Student: The site on our target, a DUF1993 domain-containing protein from Pseudomonadota, features a phenylalanine on a strand, with a leucine beside it and several arginines on the helices.

The target sequence is MITMTELTIEPLKRGLQQMSGYLDHAQKHIIDYGIAPDSLLAARLAPGMMTFSAQVQRASDNAKNGVARLTGTVAPVFPNTEADIEQLKTRLGNTAKHLATLTGEDFAGAERRLIQLRFLSINGDMTGFEYLTRFLLPNFYFHIATAHAILRHQGVAIGKKEYLGPLH

The starting minibinder is MTRRVRFLIRRIGFDRLFDLTQDADDRGIDPEVVERVALSLARADPRGEITADQIRAATRRALAA

Predicted structure:
Amino acid sequence: MITMTELTIEPLKRGLQQMSGYLDHAQKHIIDYGIAPDSLLAARLAPGMMTFSAQVQRASDNAKNGVARLTGTVAPVFPNTEADIEQLKTRLGNTAKHLATLTGEDFAGAERRLIQLRFLSINGDMTGFEYLTRFLLPNFYFHIATAHAILRHQGVAIGKKEYLGPLH
Amino acid sequence: MTRRVRFLIRRIGFDRLFDLTQDADDRGIDPEVVERVALSLARADPRGEITADQIRAATRRALAA
């Protein structure tokens, strides 16, 4: 039987791994082409969209805080202070390390837990299952995909293979 | 969706407002403080661009008061 733990942790862990892979490709690109690292970190697809570094930070926050909402636990706070690729990779590693501390017991009843989102003056409850499938995973993977697109737009040699990761 | 939120979305964009308010909630800050601060900045400068950094700085000032 597939559990809420598996449906939550596996997609989040996988996305963090793929994002870490994007950072490896970005570092190689910086070295190969003599790119100023700050220009890549600050790149964005459009005015008003978040930078590449912010996409990584938001994916990290969505993963760790999303599981906290589903389990009723407390997530660590990671300051948004990363200034280079290695610091961003460390943040993703720390996020994955935090996810690894959660157990099936922590997810007991999570599918029926009422999750209240109280921003944008929206006062609606979602079950944990609705939160996971309608908000958390789509929002998390929005940032993963956007980070990928920023790097590809900047000429970094990544494609669908890097986004999907190993399928077996 | 309230009239205030609808106005802010039109003024600074859904994504900026969403990310700022979600980040506030994640850090234990009342998202309505961020909304009210953003509205105050928008009213003070009806034509100017309002950045995420300006909203963050104004939020810090509001919480310190």

How do they meet?

Tutor: Every structure and outcome we discuss is a computer prediction, with nothing measured. That phenylalanine is the target's Phe119. With Leu120 and Phe135, it forms a nonpolar patch for Phe18 on the binder's second helix. Further along that helix, Asp23, Asp25 and Asp26 form salt bridges to the target's Arg58, Arg69 or both.

Student: The first step is V5D+Q22W+D23Q. What do those residues do, and what happens?

Tutor: Binder Val5 rests against the target's Leu120, Gln22 hydrogen-bonds to its Asn62 and touches Phe119, and Asp23 pairs with Arg58, close to the target's like-charged Asp61. The modelled interaction gets weaker. The binder has no reliable placement, so I cannot separate the three effects.

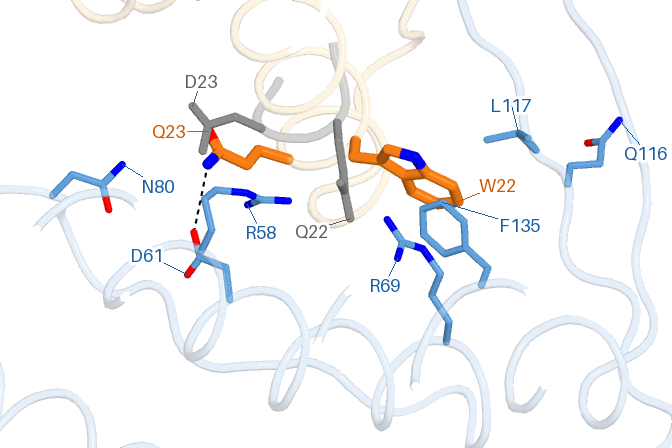
Q22W+D23Q near target Arg58, Asp61 and Phe135, with old side chains gray, new ones orange and target residues blue. The close-ups each come from a single predicted structure, whose polar contacts are dashed; the description keeps to bonds found in a majority of the models.

Student: Back on the starting design, what about F18M+D23W+D25W?

Tutor: Phe18 lies against the target's Phe119, Leu120, Phe135 and Asn139, while the aspartates pair with Arg58 and Arg69. Here the modelled interaction is much weaker, with no dependable pose. Removing an aromatic ring and two salt bridges together probably costs too much.

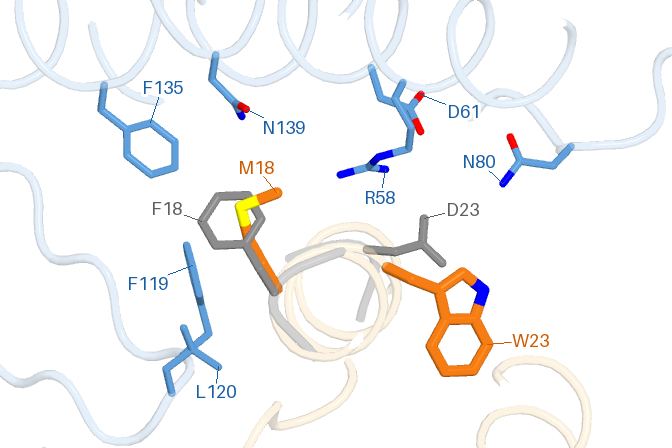
F18M+D23W laid onto the earlier design's pose, near target Arg58, Phe119, Leu120 and Phe135.

Student: How does the charge reversal R27E fare?

Tutor: Binder Arg27 forms a salt bridge with the target's Asp61 and a hydrogen bond to its Phe78 backbone, but also sits near its Arg91. The predicted strength stays about the same. Glutamate finds no steady partner, so perhaps the lost attraction and lost repulsion roughly cancel.

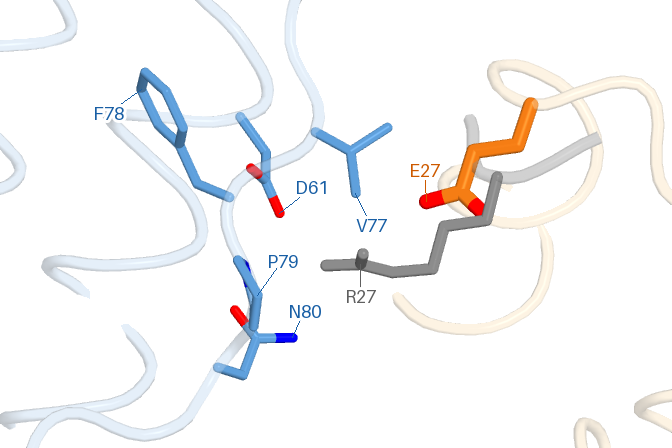
R27E beside target Asp61, Phe78 and Asn80.

Student: And T21Y?

Tutor: Binder Thr21 leans on Phe119. The replacement leaves the modelled interaction essentially unchanged. Tyrosine also meets Phe119, while the binder's Val5 and Leu17 lose Leu120, so the larger ring seems to bring no net benefit.

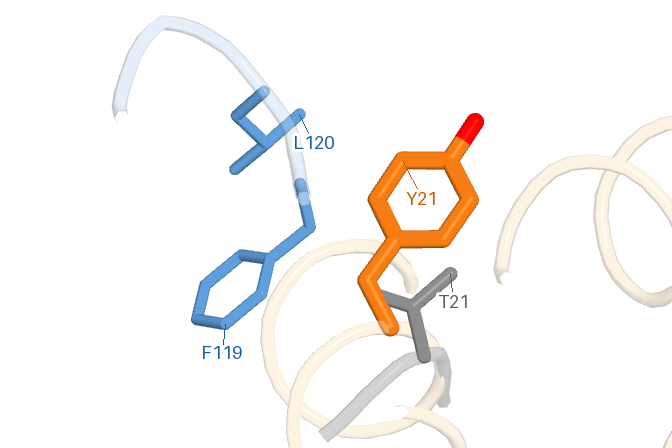
T21Y with target Phe119 and Leu120.

Student: What comes of Q22Y+R27V+P31K?

Tutor: Gln22 and Arg27 make the polar contacts I described, and Pro31, on the binder's third helix, touches Phe119. The modelled interaction weakens sharply, and the pose becomes uncertain. Since Arg27 could be replaced on its own, I suspect the other two changes, although valine there is not tested alone.

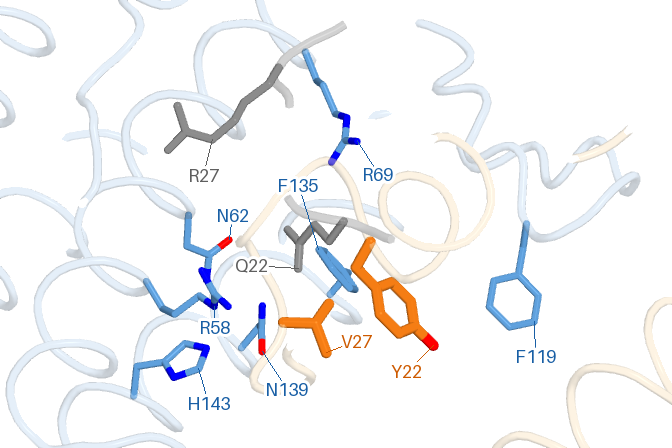
Q22Y+R27V with target Arg58, Asn62, Arg69 and Phe119.

Student: What does I9E+T21G+E32D do?

Tutor: Of these binder residues, only Thr21 has a steady contact, with Phe119. There is little change in the modelled interaction. Glu9 grazes the target's Ser121, Gly21 only brushes Phe119 and Leu120, and Asp32 has no lasting partner. Nearby packing shifts: Phe18 loses Phe119 and Leu120, while the binder's Phe14 and Leu17 gain Ser121. The patch may allow more than one arrangement.

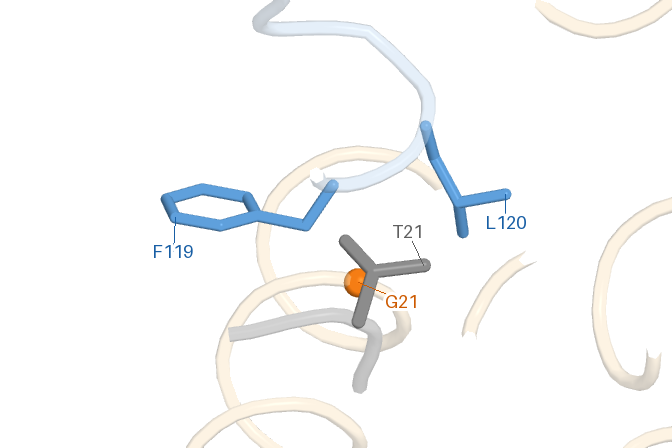
T21G beside target Phe119 and Leu120.

Student: What about Q22M by itself?

Tutor: That replaces the amide that bonds to Asn62 and lies against Phe119. The modelled interaction gets weaker, and no trustworthy pose emerges. Methionine is similar in length but nonpolar, suggesting that this position needs a polar tip. The steps containing tryptophan and tyrosine fit that reading if bulky rings are also unwelcome.

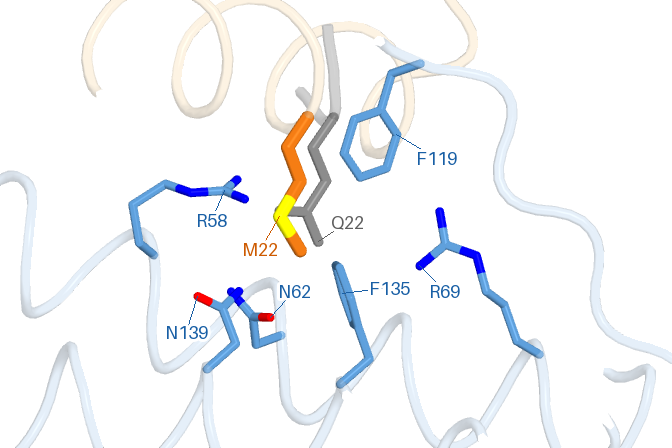
Q22M among target Arg58, Asn62, Phe119 and Asn139.

Student: And T21I?

Tutor: Again the threonine on Phe119 is replaced, and the computed interaction holds level. Isoleucine keeps that contact. Elsewhere, binder Asp15 gains the target's Met49 and Pro31 loses Phe119. Position 21 appears to accept quite different side chains.

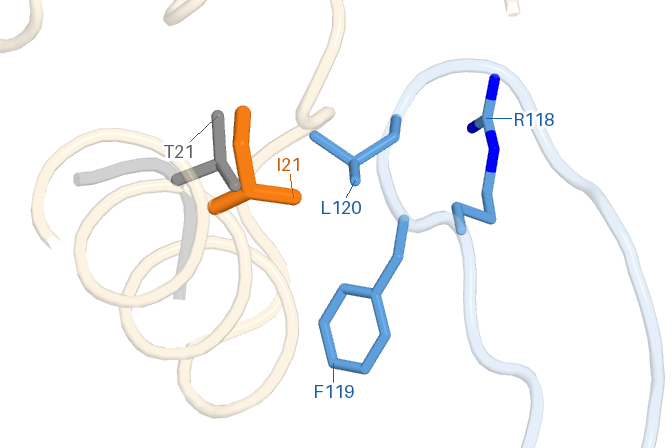
T21I with target Arg118, Phe119 and Leu120.

Student: On the first helix, what does V5F do?

Tutor: Val5 touches Leu120. The modelled interaction is neither clearly stronger nor weaker. Phenylalanine reaches both Leu120 and Ser121, and Gln22 now meets Arg58, but the added contact brings no evident gain. The starting design remains the current lead.

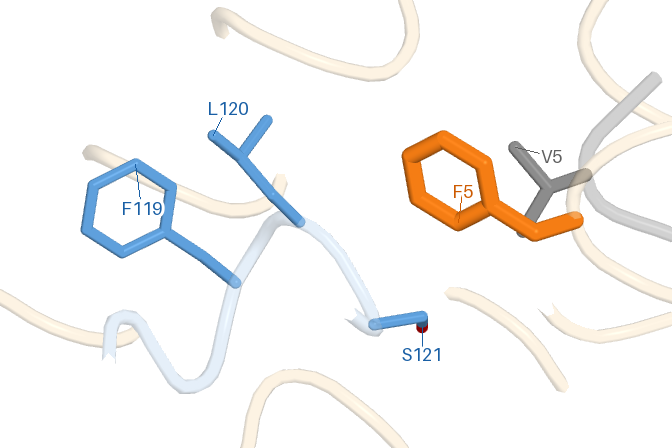
V5F near target Phe119, Leu120 and Ser121.

Student: The next step is Q22E+D25S+S40D. How does it go?

Tutor: Gln22 contacts Asn62 and Phe119, Asp25 pairs with Arg69, and Ser40, on the binder's third helix, has no steady target contact. The modelled interaction gets stronger, making this the current lead. Glu22 keeps Phe119, forms a salt bridge with Arg58 and hydrogen-bonds to Asn139. Ser25 gives up Arg69 and settles against Phe119, while Asp40 finds no partner. Glutamate's shape and charge plausibly suit this spot beside an arginine, but the three replacements share the credit.

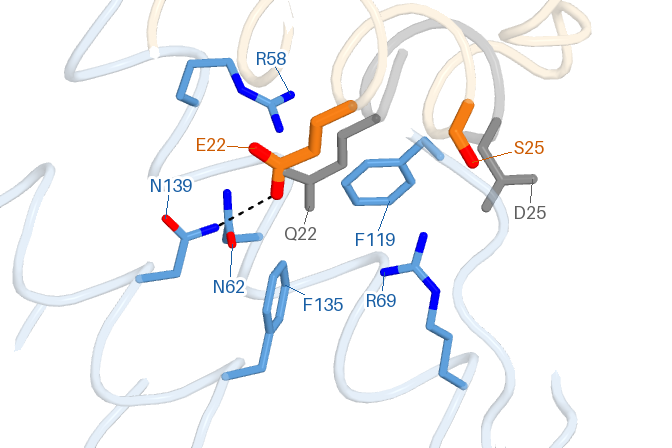
Q22E+D25S among target Arg58, Arg69, Phe119 and Asn139.

Student: With those three carried forward, what about F14Y?

Tutor: Phe14, early in the binder's second helix, sits against Leu120. The replacement strengthens the modelled interaction and is kept. Tyrosine touches the same leucine, and no target hydrogen bond appears for its hydroxyl, so the contacts do not explain the gain.

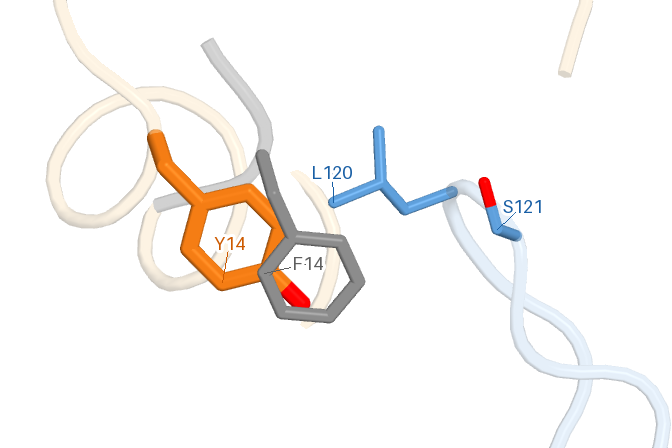
F14Y beside target Leu120 and Ser121.

Student: And R16M on top of that?

Tutor: Binder Arg16 faces a target loop. It hydrogen-bonds to the Pro47 backbone, bonds backbone to backbone with Gly48 and touches Met50, but lies close to the loop's Arg44. The modelled interaction gets stronger, and R16M joins the current lead. Methionine loses the Pro47 bond, keeps the Gly48 bond and nestles against Gly48 and Met50. Elsewhere, Asp26 regains its salt bridge with Arg58, and Arg27 bonds to the target's Asn80. Relief of repulsion from Arg44 is a likely contributor.

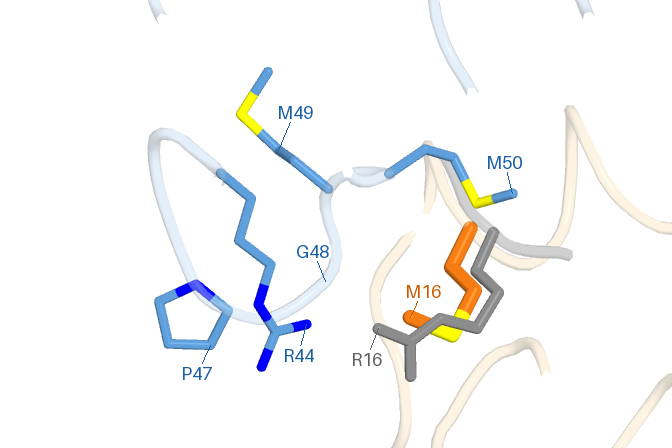
R16M with target Arg44, Pro47, Gly48 and Met50.

Student: What happens with F18E?

Tutor: In the current lead, Phe18 is surrounded by the target's Phe119, Leu120, Ile122 and Phe135. The modelled interaction becomes far weaker. Glutamate retains only Leu120, and the binder also loses Val5 on Leu120, Asp15 on Met49 and the Asp26 bridge to Arg58. A carboxylate is costly to bury and probably cannot fill the ring's space.

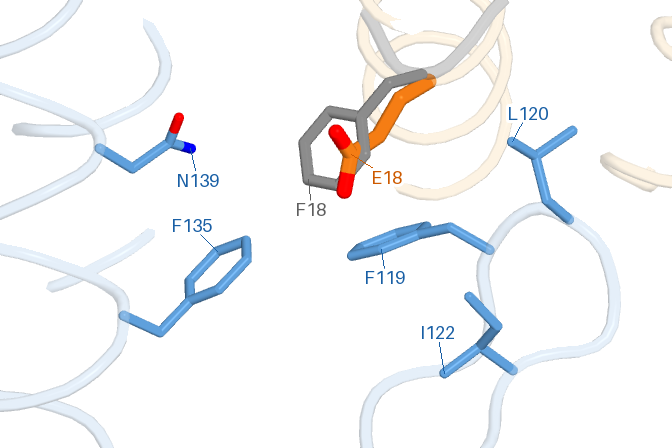
F18E among target Phe119, Leu120, Ile122 and Phe135.

Student: And next door, D19R?

Tutor: Binder Asp19 lies against Met50. This too weakens the predicted interaction greatly, leaving no credible pose. A long, positive side chain may be crowded here or repelled by the target's nearby Arg58.

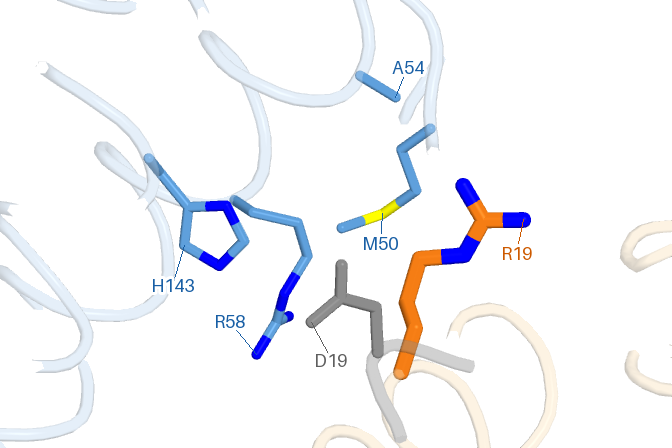
D19R near target Met50, Ala54, Arg58 and His143.

Student: How about E35L, on the third helix?

Tutor: Binder Glu35 hydrogen-bonds to Leu120 and Ser121 in the starting design, but only skims Leu120 in the current lead. The modelled strength hardly moves. Leucine makes the same faint contact, so the position seems peripheral now, and glutamate stays.

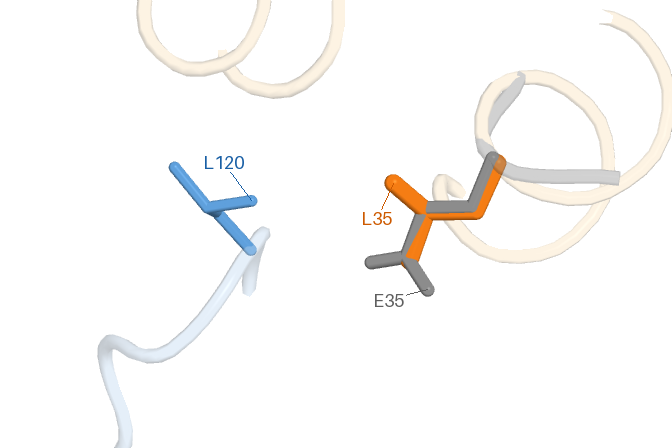
E35L beside target Leu120.

Student: What does G13N do?

Tutor: Gly13, in the loop before the binder's second helix, just brushes the target's Gly48. The modelled interaction gets much weaker. Asparagine presses against Gly48, and binder Tyr14, Asp19 and Glu35 gain hydrogen bonds. However, Met16 loses its backbone bond to Gly48, Asp15 leaves Met49, and binder Ala52 leaves Met50. Glycine's small size or backbone freedom probably lets that target loop sit close.

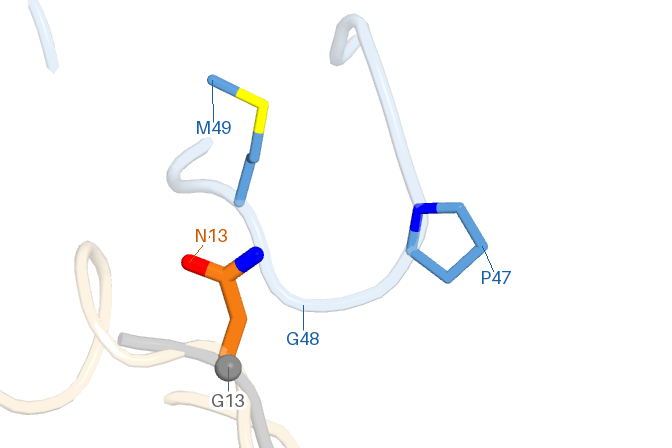
G13N with target Pro47, Gly48 and Met49.

Student: What about M16Q?

Tutor: Met16 has that backbone bond and rests on Gly48 and Met50. The predicted interaction is about as strong as before, so methionine stays. Glutamine preserves those contacts and adds Met49, while binder Arg56 bonds to the target's Gln57. A flexible, uncharged side chain seems sufficient, even a polar one.

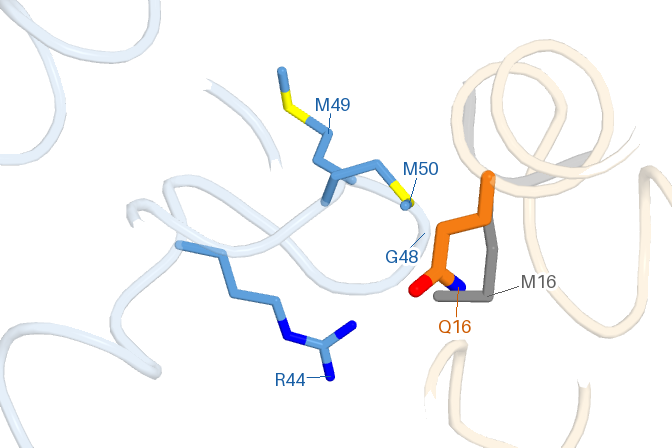
M16Q with target Arg44, Gly48, Met49 and Met50.

Student: And M16L?

Tutor: Starting from the same contacts with Gly48 and Met50, the modelled interaction gets weaker. Leucine keeps them, and binder Leu20 gains Met50, but Ala52 loses Met50 and Val5 loses Leu120. The local contacts do not explain the drop, though the branched shape may shift how the binder sits.

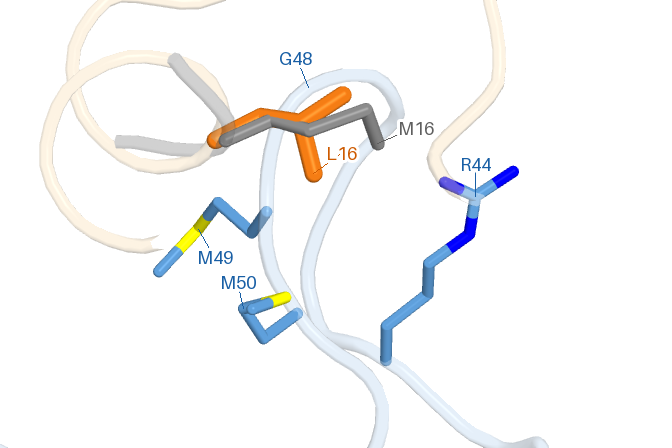
M16L with target Arg44, Gly48, Met49 and Met50.

Student: How does T21G+R56D+A64F turn out?

Tutor: Thr21 touches Phe119. On the binder's fourth helix, Arg56 lightly contacts Met50 and Asn80, and Ala64 has no steady partner. The modelled interaction is far weaker. Gly21 scarcely reaches Phe119, neither Asp56 nor Phe64 holds a target contact, and Arg27 loses its bond to Asn80. Glycine is tolerated at 21 in an earlier step, which casts suspicion on the fourth helix, but the surrounding sequence differs and no replacement is isolated.

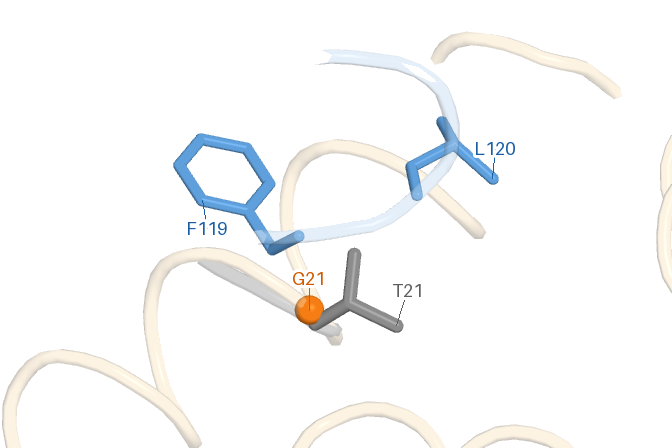
T21G near target Phe119 and Leu120.

Student: Which design comes out best overall?

Tutor: The one carrying F14Y+R16M+Q22E+D25S+S40D. Its modelled interaction is far stronger than the starting design's, and its interface is confidently predicted.

Its sequence is MTRRVRFLIRRIGYDMLFDLTEDASDRGIDPEVVERVALDLARADPRGEITADQIRAATRRALAA

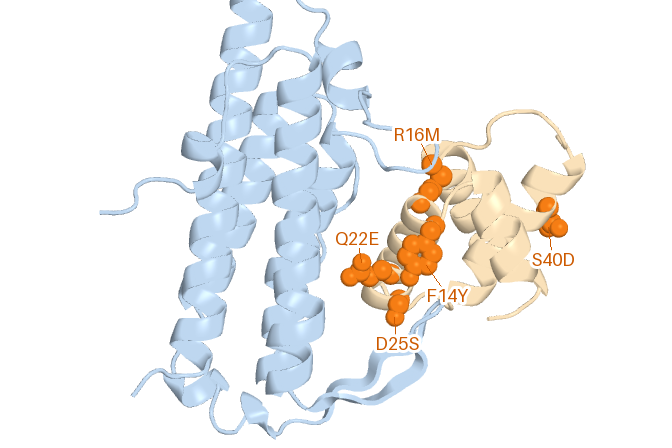
The whole final complex, with the target pale blue, the binder pale orange and side chains that differ from the start as orange spheres.

Student: So what does this target want from a binder?

Tutor: The predictions favor an interface carried by the binder's second helix. Against the target's Phe119, Leu120, Ile122 and Phe135, they favor a large nonpolar ring like Phe18, with tyrosine preferred over phenylalanine at 14. Facing Arg58 and Arg69, they favor the acidic Glu22, Asp23 and Asp26, although none is tested in isolation. Beside the target's loop around Gly48, they favor glycine at 13, aspartate over arginine at 19, and a flexible, uncharged methionine or glutamine at 16.

Binder positions 5, 21, 27 and 35 tolerate the single replacements tried. The predictions argue against a charge at 18, methionine or probably a bulky ring at 22, leucine at 16, asparagine at 13, and positive side chains near the target's Arg44 or Arg58.